Side-chain replacements in a minibinder for a MoaD-related domain

The target was the molybdopterin cofactor biosynthesis MoaD-related C-terminal domain-containing protein from Chloroflexota.

Target sequence: MAEPVHREWIQRGIPLKLFRDYLIDLGGSLAADGDVEGPGWQAHLERVEDFQIGSVRVGQVHVEIEGQSETLDALLSQLEKKLLRAGA

Starting binder sequence: SIMDFIKEFEEMIKKFKELIEIAEKKGDKKLVKKLKIALKMIEESKERLKNFIKRYPDISEEDVERKPGEELSLYRKMLKEAIKELEEND

This is the structural model for those sequences.
């Protein structure tokens, strides 16, 4: 059994609720604290201050995901596909 | 086409790198920080699209065209706002 992997980044250009819905669609369940837990993985999501240049504002979501390496690779690959199709 | 989007991202990266140099020469550290974040976003958009095509070679171009187009529109707006800020600091 490989040790758990931790991935952390700022996801820009998507509302927190929609990002969370994507994780639920990929097998996650909403936890009591707003986290999402799935088979072999757990994600913590937090909306943070928007990025801004002049009048342009971009939403930012702090994402932390942990789980088994193979599980995260599969999850993040499918998540990337959803994010590419979703639009800004 | 998808290759056209990749070329557009590359052109935008070049423009933002030029703006970063200008902002650095003017000593606008706050704008430099913001421009570097924008540059990172554009580089990630380009690499994400390239890696997605490599990973899913059979995917329809229609399925992947909406997001890159919207990202480019956003980055063009950021470019205009950054140029405006640099001109206001002259």

All structures and binding effects described here were computed, not measured.

We began with I59→F + K67→G. The binder's loop residue I59 had no steady target contact, while K67, in helix 3, rested on target L84 and G87. The predicted consequence was stronger binding, and this variant became the template for further replacements. F59 lay against target K81 and R85, while G67 only grazed the surface. The ring plausibly covered the hydrocarbon stems of those two basic residues.

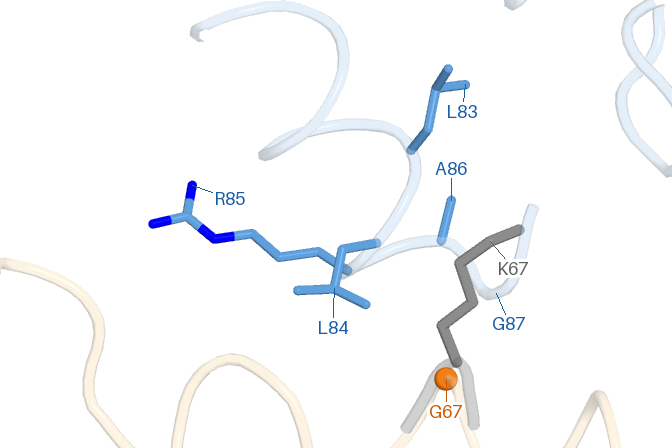
K67→G beside target L84, R85 and G87, with the old side chain gray, the new one orange and target residues blue. Dashes in these pictures mark polar contacts in a single prediction; the text goes by what most predictions agree on, which may be fewer bonds.

Next came D63→Y + E81→L in helix 3. D63 had brushed target R85, and E81 had lain against target I53 and G54 while hydrogen-bonding to S55. The models made this a looser partner, so the template stayed. Y63 reached the target's K81 backbone and R85. L81 touched target I53 and V56 but could not hydrogen-bond to S55, one likely cost.

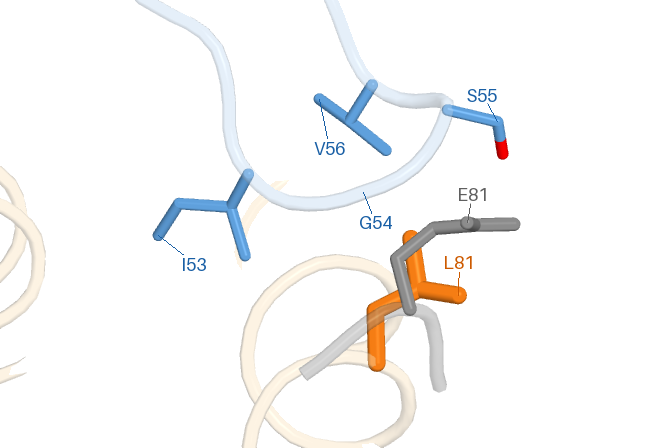
E81→L beside target I53, G54, S55 and V56.

E81→D alone shortened that same S55-bonding side chain by one carbon. We would expect weaker binding than the template's, and it was dropped. Aspartate kept the hydrogen bonds, but both it and binder M78 lost target I53. Glutamate's length therefore seemed to matter along with its polar tip.

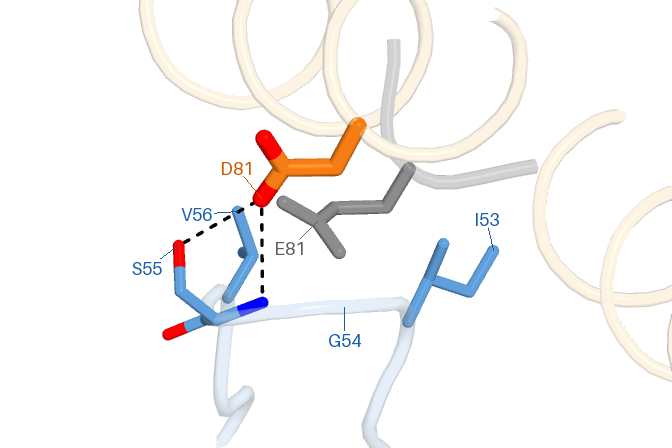
E81→D beside target I53, G54, S55 and V56.

In K34→M + R48→A + D58→P, the helix 2 residue K34 had covered target F51, Q52 and I53 and bonded to the Q52 backbone. R48 had skimmed target E80 and A88, and D58 target K81. The modeled complex was destabilized, and the template stood. M34 kept F51 and I53 but lost the hydrogen bond, and binder F59 left target R85. No single replacement could be blamed.

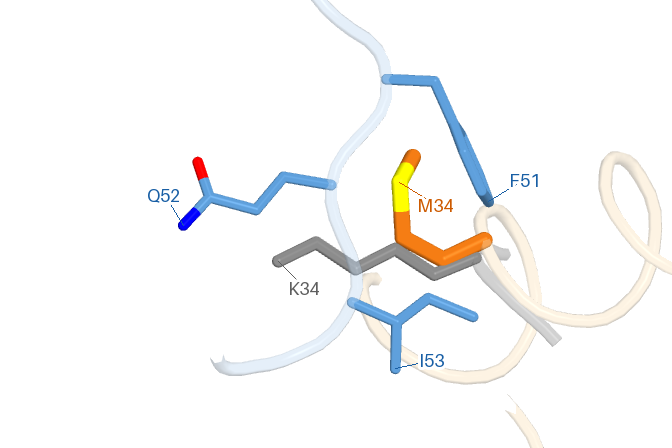
K34→M beside target F51, Q52 and I53.

I37→D + R55→K + V64→I changed residues that had touched target F51, formed a salt bridge with target E80 and leaned on target L84, respectively. The computed result was strengthened binding, and all three entered the template. Each new residue kept its predecessor's partner, while binder F52 added target E80. Such similar contacts did little to explain the gain.

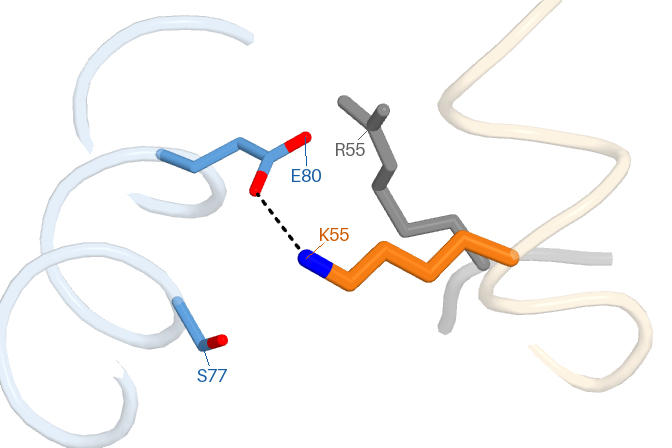
R55→K near target S77 and E80.

K34→I replaced the lysine that bonded to the target's Q52 backbone and touched I53. The target was predicted to find this an unchanged partner, and the template kept lysine. I34 lay against target F51 and I53, so nonpolar contact may have offset the missing hydrogen bond.

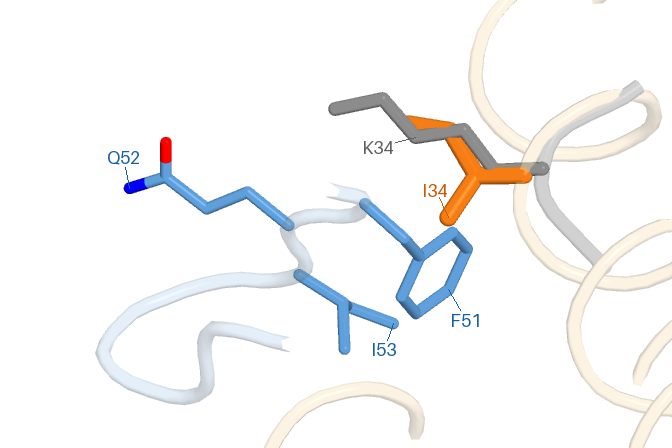
K34→I beside target F51, Q52 and I53.

K55→Y + Y56→N altered the end of helix 2 and the following loop. K55 had paired with target E80, while Y56 had hydrogen-bonded to target S77 and rested on K81. Expected binding fell far below the template's, and both were discarded. Y55 found no steady partner, N56 scarcely reached target K81, and binder F59 lost target K81 and R85. Removing a salt bridge and a well-placed ring together probably loosened the whole patch.

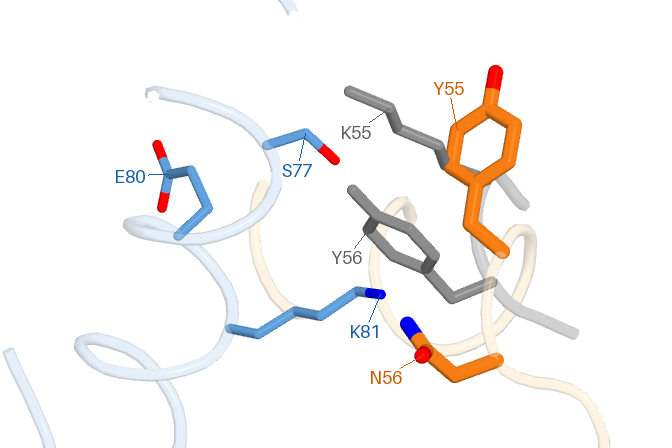
K55→Y + Y56→N near target S77, E80 and K81.

P68→A exchanged a helix 3 proline that only grazed target L84. When it was modeled, the complex was stabilized, giving a new template. A68 had no steady target contact, but binder Y56 gained a hydrogen bond and packing with target E80, and F59 reached target L84. Alanine suits a helix better than proline, and may have let the nearby loop settle.

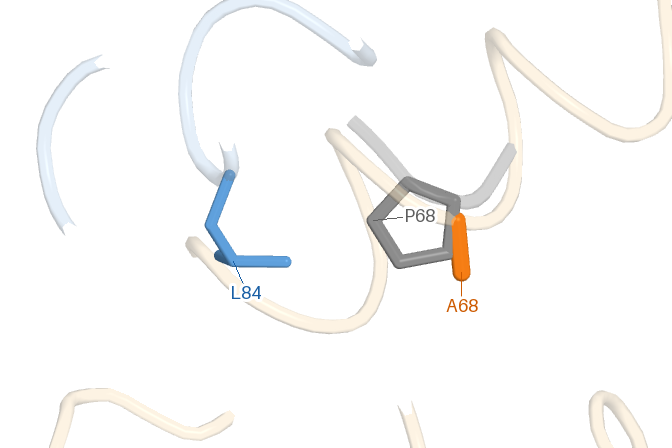
P68→A near target L84.

Y56→D changed the tyrosine that now bonded to target S77 and E80 and lay across E80 and K81. The predicted consequence was greatly weakened binding, so tyrosine stayed. D56 held no steady contact, and binder F52 lost target E80, K81 and L84. Like asparagine, aspartate was probably too short to replace the ring, and its charge may also have repelled target E80.

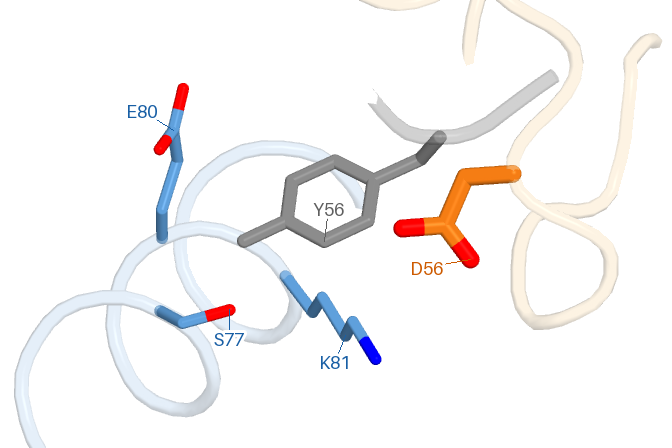
Y56→D near target S77, E80 and K81.

In A38→K + E71→A, the small A38 of helix 2 had sat against target F51, and E71 of helix 3 against target G87. The models gave a much looser partner, which was set aside. K38 added target I53 and a bond to the Q52 backbone, but A71 only brushed G87, binder M78 lost target F51, and M41 lost target R12. Burying a charge or trimming E71 could each have been responsible.

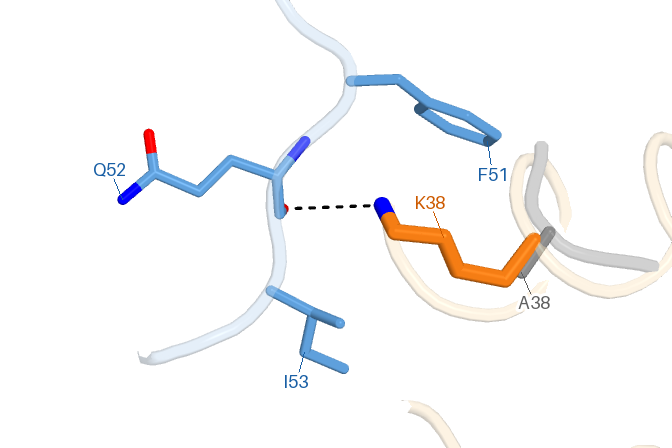
A38→K beside target F51, Q52 and I53.

K34→I + K40→N followed. In this template K34 only skimmed target F51 and Q52, and K40 had no steady partner. We would expect binding on par with the template's, so neither was adopted. I34 again met target F51 and I53, while N40 stayed clear of the target. The added nonpolar contact apparently bought little.

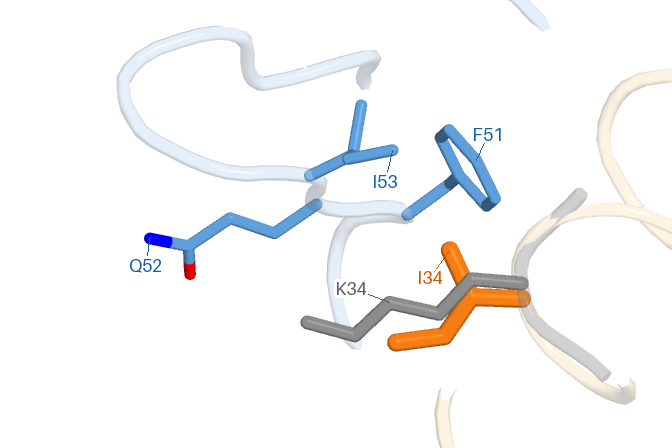
K34→I near target F51, Q52 and I53.

G67→K restored the original lysine where glycine lightly touched target L84, R85 and G87. The modeled complex was about as stable as before, and glycine remained. K67 regained L84, while binder D63 and E71 lost packing with target R85 and G87. This suggested that F59 had supplied the first variant's gain, although the background had since changed.

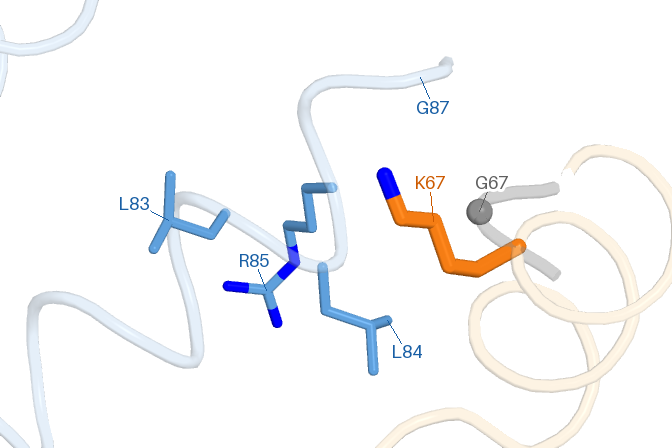
G67→K beside target L84, R85 and G87.

F52→M + I64→L + E81→Q came next. F52, in helix 2, had spanned target E80, K81 and L84, I64 had grazed L84, and binder E81 had held target I53, G54 and S55. The computed consequence was far weaker binding, and the template was retained. M52 lost target K81, and L64 still just brushed L84. Q81 kept I53, G54 and the S55 backbone bond, but not the bond to the serine side chain. Weakening both patches at once may explain the large drop.

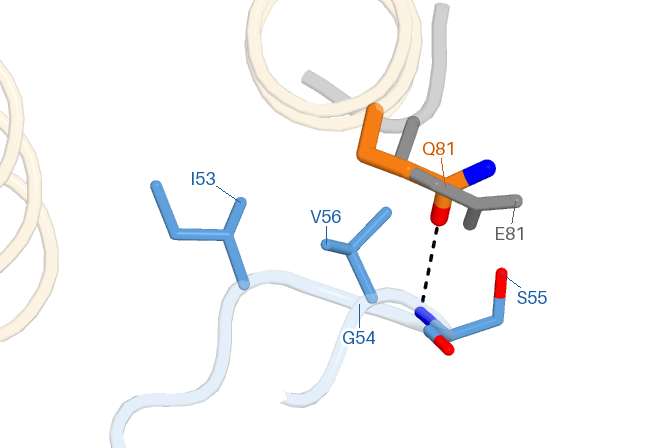
E81→Q beside target I53, G54, S55 and V56.

In K34→I + I42→V + E85→M, K34 had skimmed target F51 and Q52, I42 had no steady contact, and E85 had bonded to the target's G54 backbone. The target was predicted to hold this variant about as tightly, so the template stayed. I34 met F51 and I53, V42 made no steady contact, and M85 only brushed I53 and G54. The E85 hydrogen bond seemed dispensable, at least in this combination.

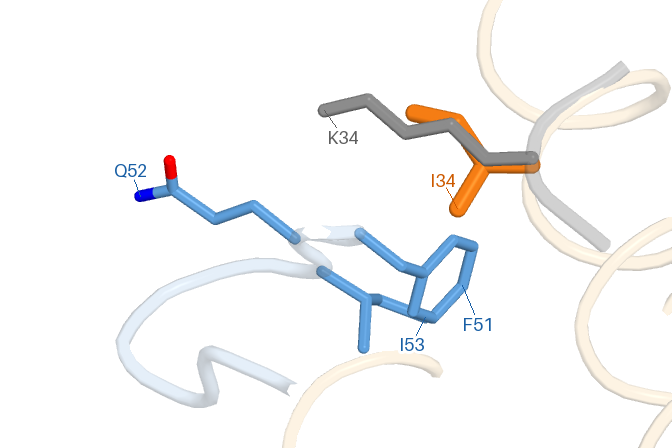
K34→I next to target F51, Q52 and I53.

A38→I enlarged the residue facing target F51. Expected binding matched the template's, and alanine was kept. I38 added target I53, while binder E44 lost its salt bridge to target R12 and E71 lost target G87. There appeared to be room here, so bulk alone was unlikely to explain the earlier result with lysine.

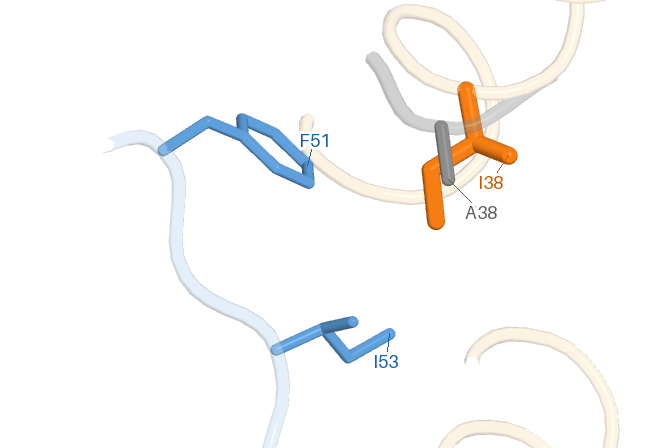
A38→I beside target F51 and I53.

L35→H + E44→K + E70→Q changed a leucine that grazed target I53, the glutamate paired with target R12, and a glutamate skimming target R85 to G87. The complex was essentially unaffected in the models, and none was carried forward. H35 and K44 had no steady contacts, and Q70 stayed marginal. Binder R48 gained target L84 and a bond to the A88 backbone, perhaps offsetting the lost salt bridge.

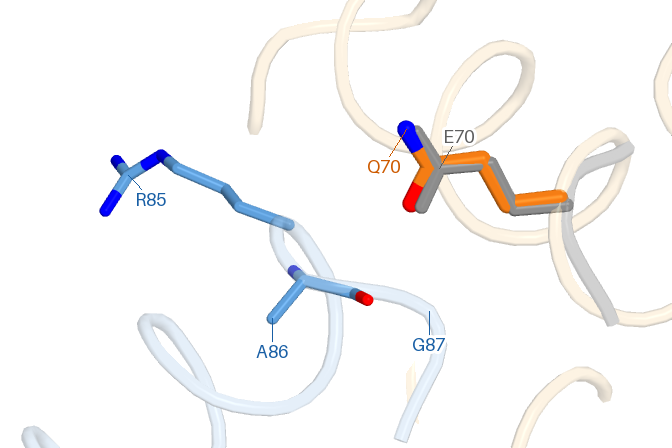
E70→Q near target R85, A86 and G87.

E47→Q neutralized a helix 2 residue with no steady target contact. The predicted consequence was preserved binding, and the template stood. Q47 also stayed off the target, so this charge probably mattered little.

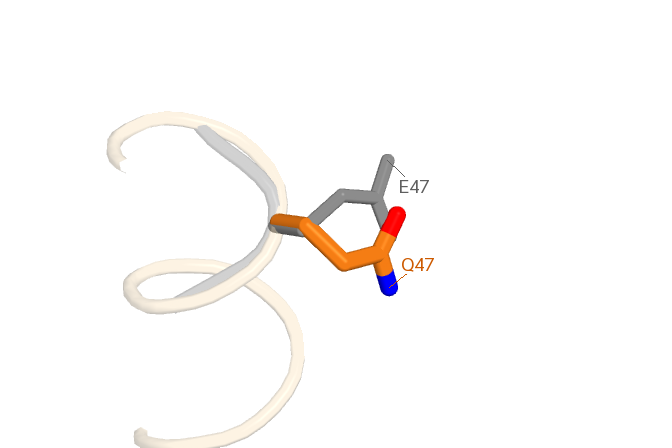
E47→Q, with no target residue close enough to be drawn.

The best design overall carried I37→D + R55→K + I59→F + V64→I + K67→G + P68→A. It had a confidently modeled interface and was predicted to bind far better than the starting binder.

Final binder sequence: SIMDFIKEFEEMIKKFKELIEIAEKKGDKKLVKKLKDALKMIEESKERLKNFIKKYPDFSEEDIERGAGEELSLYRKMLKEAIKELEEND

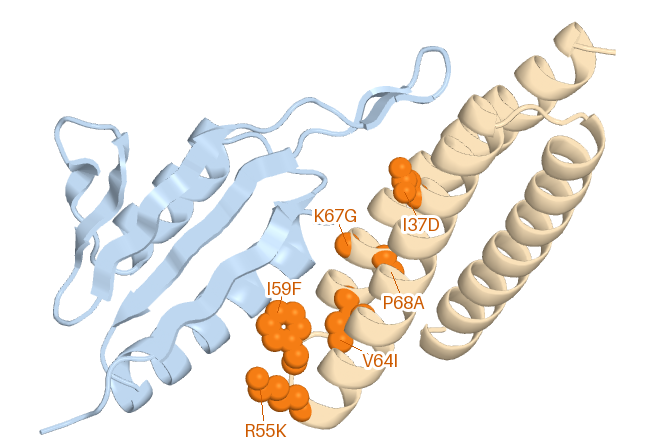
The final complex, with the target pale blue, the binder pale orange and side chains that differ from the start as orange spheres.

Taken together, the predictions favored a binder holding two patches. Against the target helix bearing S77, E80, K81, L84 and R85, they favored aromatic rings at binder positions 52, 56 and 59, flanked by a positive charge at 55 and an acid at 63. The clearest case was Y56, which offered both a ring and a hydrogen-bonding hydroxyl. Nearby, alanine was preferred to proline at 68.

Against the target's F51 to V58 stretch, the favored design placed the nonpolar A38, M41, L74 and M78, with glutamate at binder position 81 to reach target I53 and bond to S55. Binder positions 34, 47 and 67 tolerated the single replacements tried, as did 38 with isoleucine. The predictions argued against short polar residues at 56 and against shortening E81 and, less certainly because the edits came in groups, against removing that glutamate's charge, giving up the F52 ring, or combining lysine at 38 with alanine at 71.